The site on this DUF1499 domain-containing protein from Endozoicomonas posed a mixed chemical problem. Its loops presented aromatic rings alongside polar backbone groups, with a positively charged arginine on a nearby helix. A binder had to cover greasy surface without leaving polar atoms stripped of water and short of partners.

The target sequence: MSTKIRHLLVLTSLLLTPLLSQANTDGLPCPESPNCVSSLVEGQQFIAPFMFKESDKAKIHDILVNALEKSSNIDISGSNGHIIHAVRTSQLFKFEDDIILLINGDGRVDVKSASRVGYYDFGANRRQIESLRQRLKAELVE

The starting design, a helical minibinder of 65 residues: MSDFQKQILAEARAAKTQEEFNAVQERGKPLVEQQKKLGLTDADLFNYNDLVKMQWLIGQEERAQ

Computed backbone of the complex, before any changes:
């Protein structure tokens, strides 16, 4: 009887995806739940933005897409010239975390990573962004 | 596996509201931190949390029947 579970997960994913496609900064602050990190909040949910050596938005976009696509559990659900929305899927039960990247015109990329389900993520969203930072290390100033 | 982990999974399955689920994760939080000192890897923690979340969703589905 896995059909109900698949339907529940699919419906949850579909309902969240259209809201994030608006492609502005409204989606970058974290809610109060601890399963979120963002470069646009302060305190325990804060995570540093990416600071690129490159300043060209189109080149930064391609670098980010290439880095995200190297992970088999990450799919890009939408992108334009300055916002990328990717979804990370867990191995066992396919729970989804949203990764939002906002490409600014000065080499700064603001980030958010947040789980769709649960409350405590035990550092998973932070580890995901720091793993991406490590992969990007040669491209970043810091 | 451990009796504590089995208890947390059962509690997650029984949780009826977000507030109850948050409380289950609160109760599990100190053990997770202690077990990290005893060798629980990040991958083990990620899988444990997946199991906890899945139990909660299964319980919701069972009650919705």

Every structure and every verdict on binding here came from computation rather than experiment.

At the start, binder helix 2 lay against the target loop from Gly118 to Phe122. Helix 3 also touched that loop, covered the target's Leu92, Phe93 and Phe95, and reached its Arg127. Each trial altered the parent, meaning the best design so far, and all changes were in the binder.

## Trial 1: Val32Met and Lys53Gly

Together, Val32Met in helix 2 and Lys53Gly in helix 3 gave a far poorer predicted binder. Val32 had rested against target Phe122, and Lys53 against target Phe95, Val117 and Gly118. The variant could not be placed reliably on the target. Glycine removes the side chain and tends to destabilize helices, a plausible cause, although the longer methionine may also have interfered.

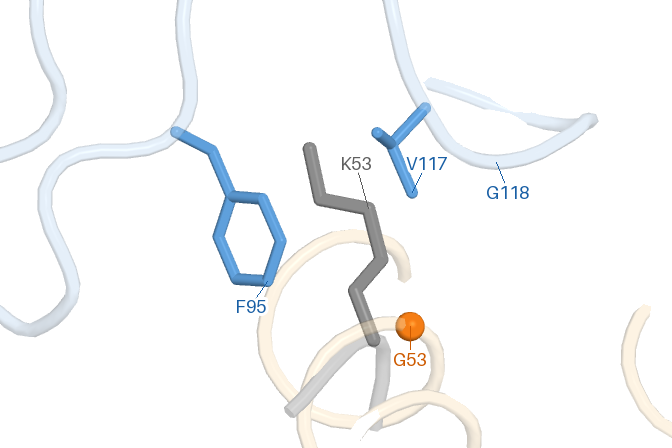
Lys53Gly laid onto the parent's pose near target Phe95, Val117 and Gly118, with old side chains gray, new ones orange and target residues blue in all close-ups. These views use one predicted model apiece and draw its polar contacts as dashes; some don't hold up in repeat predictions, and the text doesn't count them.

## Trial 2: Glu26Leu

Glu26Leu, in helix 2, made a better predicted binder and was carried forward. The glutamate had hydrogen-bonded to target Tyr120, whereas leucine packed against it, suggesting that covering this tyrosine was worth more than the polar bond.

The pose also shifted. Binder Leu45 met target Gln91 and binder Asp42 met target Ala124, while binder Lys36 came close to the like charge of target Arg127. Binder Phe21 and Lys29 lost their packing on target Gly118 and Tyr120, respectively.

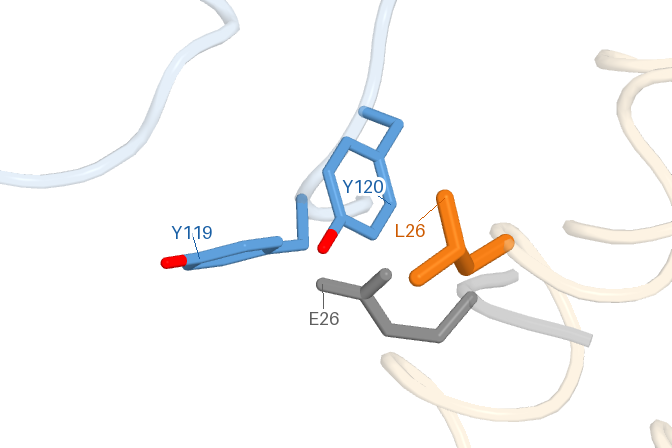
Glu26Leu beside target Tyr119 and Tyr120.

## Trial 3: Asp50Ser and Leu51Glu

With Asp50Ser and Leu51Glu in helix 3, the design became a much poorer predicted binder than the new parent. Asp50 had hydrogen-bonded to target Ser90 and lain against Phe93 and Phe95, while Leu51 covered target Phe93. No dependable pose emerged. Serine may have been too short, or glutamate too costly to bury against a phenyl ring.

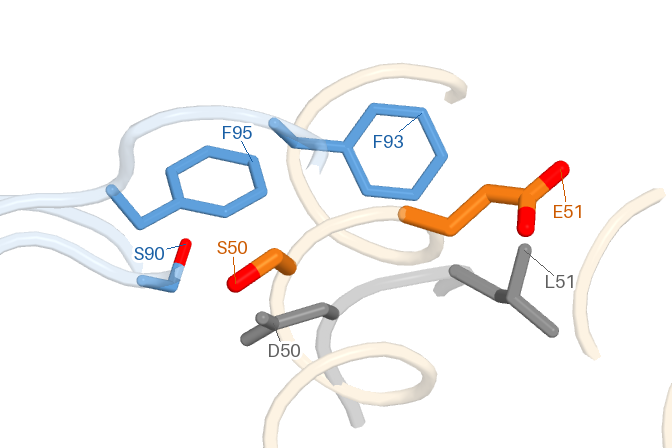
Asp50Ser and Leu51Glu overlaid on the parent's pose, with target Ser90, Phe93 and Phe95.

## Trial 4: Ala43Arg and Asn49Thr

The helix 3 changes Ala43Arg and Asn49Thr produced a far poorer predicted binder, with no convincing placement. Ala43 had bonded to target Gln91 through its own backbone, which arginine could in principle also do. Asn49 had hydrogen-bonded to the backbone of target Tyr120 and packed against Phe122. Threonine's shorter reach may have broken that bond, though arginine's bulk was another possible cause.

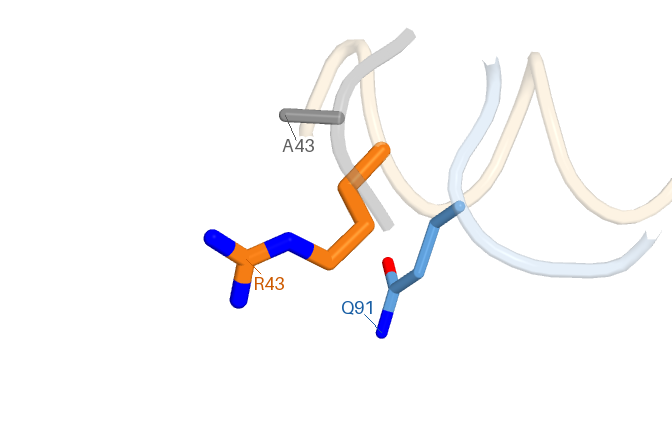
Ala43Arg next to target Gln91.

## Trial 5: Gln18Ala and Phe21Arg

Combining Gln18Ala and Phe21Arg in helix 2 left a much poorer predicted binder. Gln18 had only grazed target Tyr119, and Phe21 had brushed target Gly118 and Tyr119, yet the variant had no trustworthy pose. Such light contacts did not explain so large a loss.

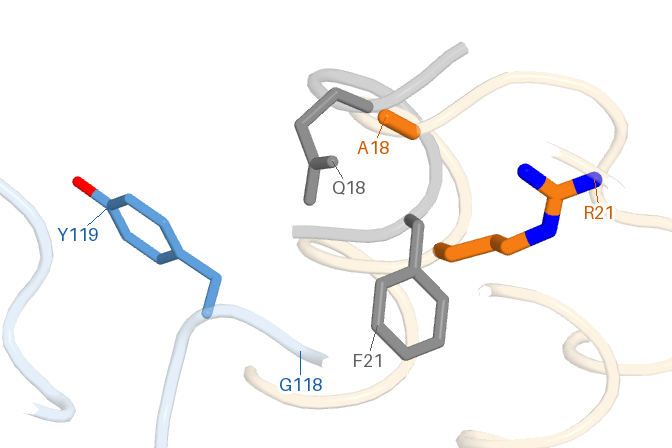
Phe21Arg and Gln18Ala superimposed on the parent's pose near target Gly118 and Tyr119.

## Trial 6: Phe46Val and Lys53Glu

The variant carrying Phe46Val and Lys53Glu in helix 3 was a far poorer predicted binder, and its position on the target was unresolved. Phe46 had no stable contact in the parent, but Lys53 lay along target Phe95 and Val117 and hydrogen-bonded to the Val117 backbone. Glutamate is shorter and cannot donate that bond, making it the likelier culprit, though it was not tested alone.

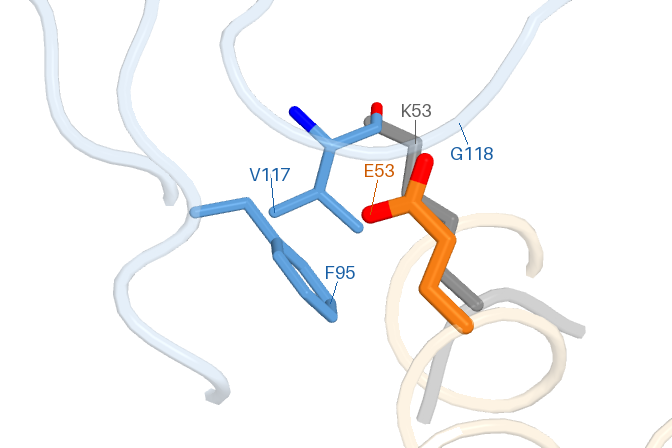
Lys53Glu laid onto the parent's pose, with target Phe95, Val117 and Gly118.

## Trial 7: Gln18Asp and Asp42Glu

Gln18Asp in helix 2 and Asp42Glu in helix 3 yielded a much poorer predicted binder. Gln18 had skimmed target Tyr119, while Asp42 had packed against target Ala124 and formed a salt bridge with Arg127. Neither replacement held a contact, and binder Leu45 came away from target Leu92. Keeping the negative charge at position 42 was not enough to keep the bridge.

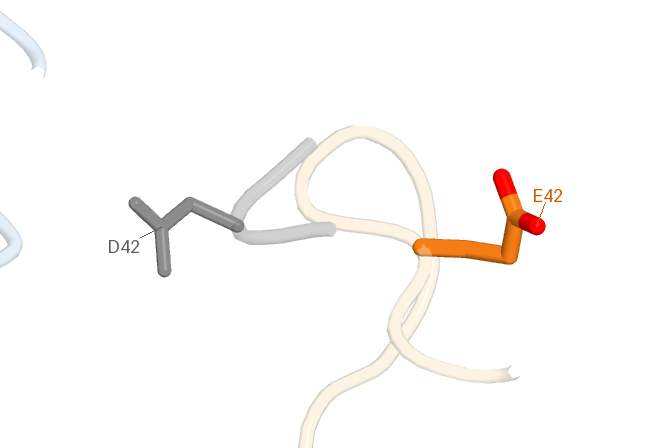
Asp42Glu with the parent laid onto the new pose and no target residue near enough to draw.

## Trial 8: Leu26Ala and Val32Ile

Leu26Ala and Val32Ile, both in helix 2, resulted in a far poorer predicted binder. The two positions still met target Tyr120 and Phe122, respectively. Elsewhere, binder Asp42 and Leu45 lost packing, while binder Asn47 and Asp50 gained contacts with target Leu92 and the Phe93 backbone. Alanine probably covered less of the tyrosine, and the larger isoleucine may have disturbed the fit.

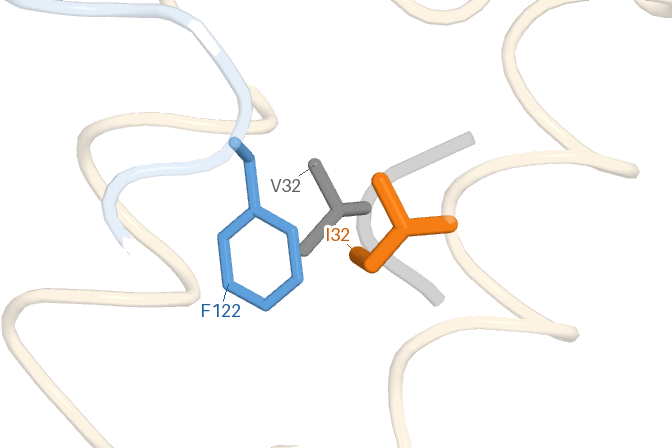
Val32Ile beside target Phe122.

## Trial 9: Leu26Gln and Asp50Glu

Pairing Leu26Gln in helix 2 with Asp50Glu in helix 3 made a much poorer predicted binder. Gln26 kept the packing on target Tyr120 and added a hydrogen bond. Glu50 kept the aspartate's contacts and added a bond to the backbone of target Phe93. However, the pose moved: helix 2 gained packing, but binder Asp42 left target Ala124 and binder Leu45 left target Gln91 and Leu92. Interface hydrogen bonds replace bonds to water, so they may have offered little compensation.

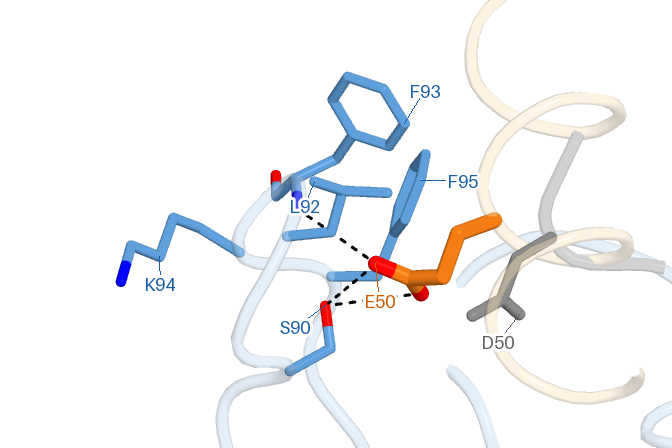
Asp50Glu with the parent laid onto the new pose, among target Ser90, Leu92, Phe93, Lys94 and Phe95.

## Trial 10: Phe21Leu

On its own, Phe21Leu in helix 2 gave a poorer predicted binder. Leucine still brushed target Gly118 but no longer reached Tyr119, and binder Trp56 settled against target Val117. The ring may have helped shape the edge of the interface, though these small differences did not establish a cause.

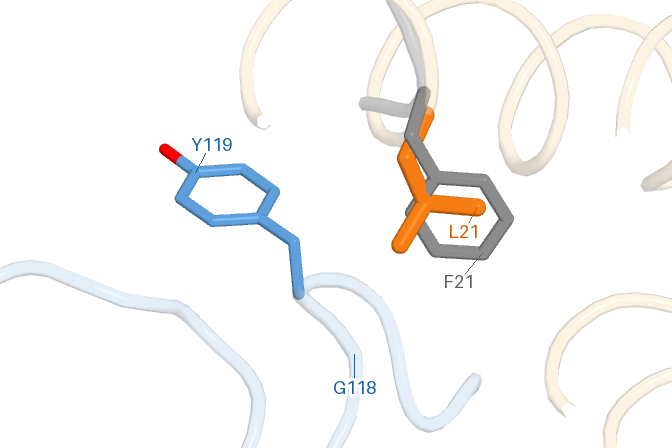
Phe21Leu near target Gly118 and Tyr119.

## Trial 11: Trp56Tyr

After Trp56Tyr in helix 3, the design was a poorer predicted binder. Tryptophan had made glancing contact with target Gly118, and tyrosine made no lasting contact. The larger ring may have supported neighbouring binder residues, but the target contacts explained little.

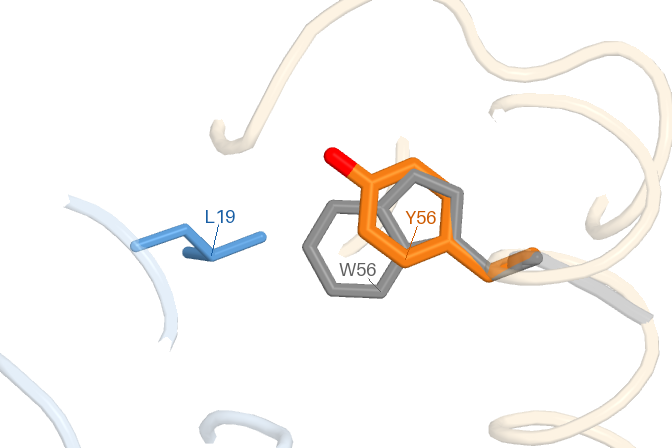
Trp56Tyr with the parent laid onto the new pose, alongside target Leu19.

## Trial 12: Gln25Glu and Lys53Trp

Gln25Glu in helix 2 and Lys53Trp in helix 3 led to a far poorer predicted binder without a reliable pose. Gln25 had hydrogen-bonded to the target backbone at Tyr119 and Tyr120, as Lys53 had at Val117. Glutamate retains glutamine's shape but lacks its hydrogen-bond donor, and rigid tryptophan cannot follow lysine's slender path. Either could have caused the loss.

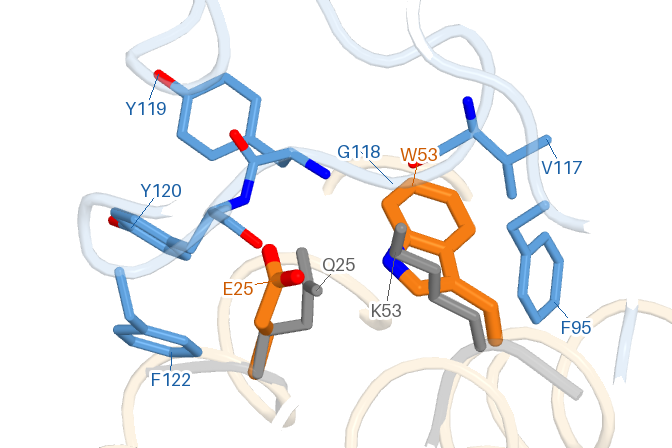
Lys53Trp and Gln25Glu overlaid on the parent's pose, with target Phe95, Val117, Tyr119, Tyr120 and neighbours.

## Trial 13: Asp42Asn and Met54Ile

Introducing Asp42Asn and Met54Ile into helix 3 produced a much poorer predicted binder, whose placement was uncertain. Asparagine removed the charge that had paired with target Arg127. Met54 had lain against target Phe93 and Phe95, where branched isoleucine may have fitted less easily than flexible methionine. The two effects could not be separated.

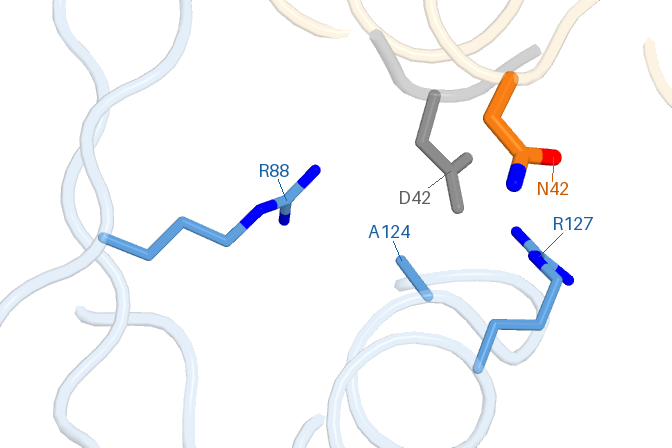
Asp42Asn laid onto the parent's pose near target Arg88, Ala124 and Arg127.

## Trial 14: Gln25Trp

Gln25Trp alone, in helix 2, made the design a far poorer predicted binder. Glutamine had packed against target Tyr120 while bonding to the loop's backbone, and with tryptophan no credible pose remained. This single change suggested that the position needed a slim polar group, despite its aromatic surroundings.

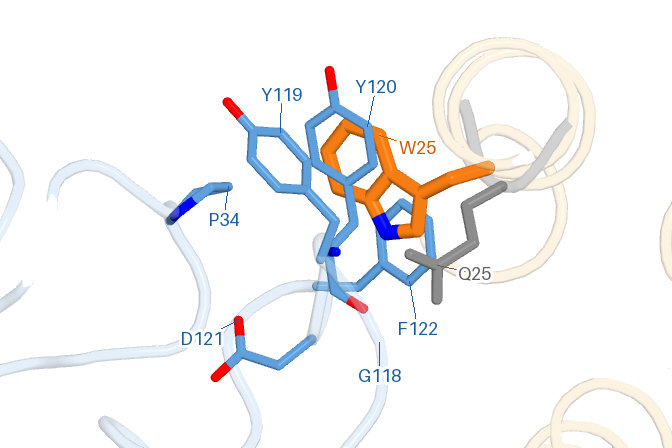
Gln25Trp superimposed on the parent's pose, with target Pro34 and Gly118 through Phe122.

## Trial 15: Leu51Ile

The Leu51Ile variant, altered in helix 3, was a much poorer predicted binder. Both isomers packed against target Phe93, so the contacts did not account for the drop. Isoleucine branches closer to the backbone, which may have suited the helix or the ring less well.

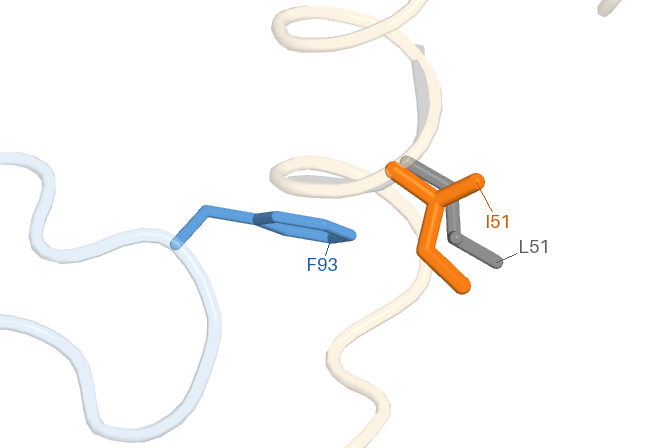
Leu51Ile beside target Phe93.

## Trial 16: Lys36Glu

Lys36Glu in helix 2 gave a comparable predicted binder and was not kept. Lysine had sat near the positive charge of target Arg127, and glutamate formed a salt bridge with it. Water may have screened this pair enough that reversing the charge mattered little.

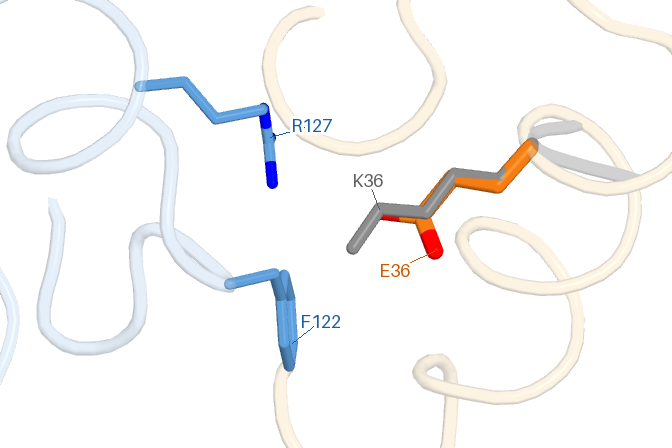
Lys36Glu with the parent laid onto the new pose, near target Phe122 and Arg127.

## Trial 17: Phe46Asp and Ile58Val

Together, Phe46Asp and Ile58Val in helix 3 gave a far better predicted binder, which became the parent. Neither old residue had held a steady target contact. Asp46 now formed a salt bridge with target Arg127, and Val58 grazed target Ile5.

In the shifted pose, binder Leu26 reached target Tyr119, and binder Lys29 and Val32 packed against target Tyr120. Lys29 left target Phe122, binder Asp42 left target Ala124, and binder Lys36 no longer crowded Arg127. The new bridge and the repacking plausibly explained the gain, but neither change was tested alone.

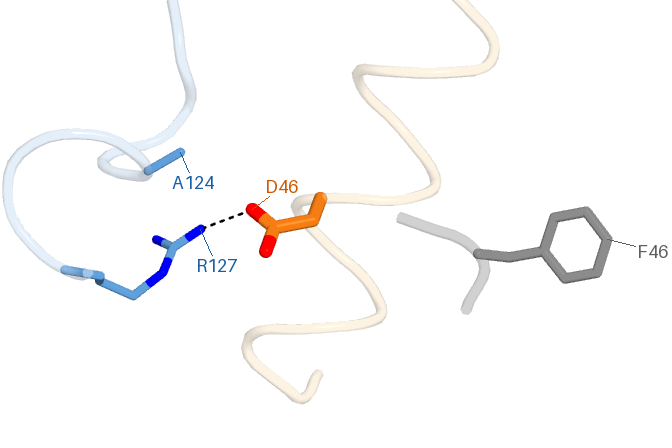
Phe46Asp with the earlier parent laid onto the new pose, beside target Ala124 and Arg127.

## Trial 18: Glu61Asp

With Glu61Asp, near the end of helix 3, the design was about as good a predicted binder as its parent, which was retained. Glutamate had rested against target Leu8, and the shorter aspartate held no contact. That peripheral packing apparently contributed little.

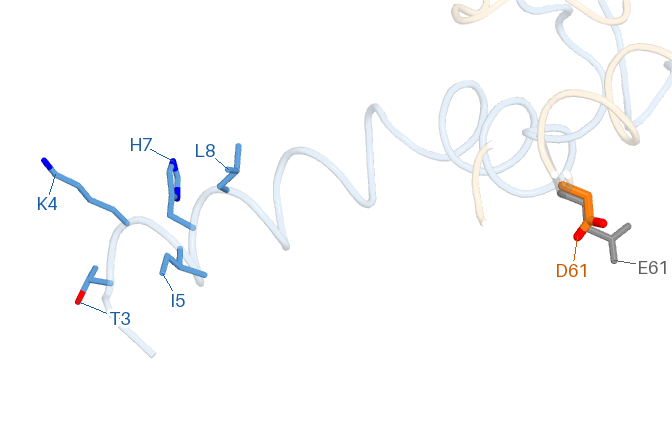
Glu61Asp near target Thr3, Lys4, Ile5, His7 and Leu8.

## What the target asked of a binder

The best design came from trial 17. It carried Glu26Leu, Phe46Asp and Ile58Val and was a far better predicted binder than the start, with a confidently modelled interface.

Its sequence: MSDFQKQILAEARAAKTQEEFNAVQLRGKPLVEQQKKLGLTDADLDNYNDLVKMQWLVGQEERAQ

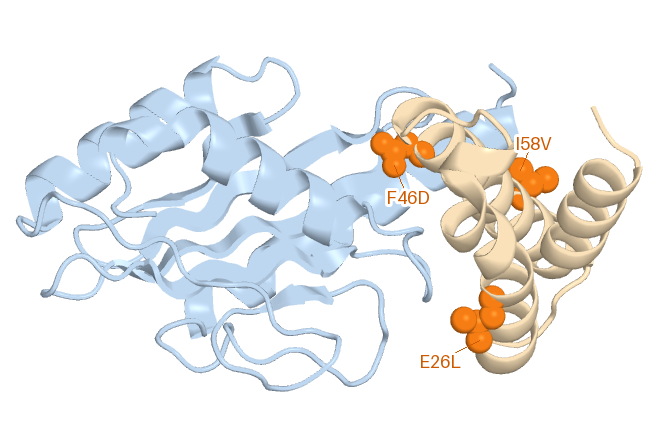
The whole final complex, with the target pale blue, the binder pale orange and side chains differing from the start as orange spheres.

The predictions favored nonpolar cover for the target's rings. Binder Leu26 and Val32, helped by Lys29 and Tyr48, covered the target's Tyr119, Tyr120 and Phe122, while binder Leu51, Met54 and Leu57 covered its Leu92, Phe93 and Phe95. Binder Lys53 supplied a long, slender chain along target Phe95 and Val117.

Within that surface, the predictions favored polar side chains of a particular reach: the amides of binder Gln25 and Asn49 for the backbone of the tyrosine loop, and the short acid of binder Asp50 for target Ser90 and the nearby backbone. Target Arg127 was best served by aspartates at binder positions 42 and 46, whereas an acid at 36 brought no clear benefit. Many of these preferences rested on paired changes and remained inferences.

The clearest things to avoid were a bulky ring at binder position 25, isoleucine at 51, and smaller replacements for the aromatics at 21 and 56. Every pair that altered position 42, 49, 50 or 53 also gave a far poorer predicted binder, even when a replacement kept the charge or added a hydrogen bond.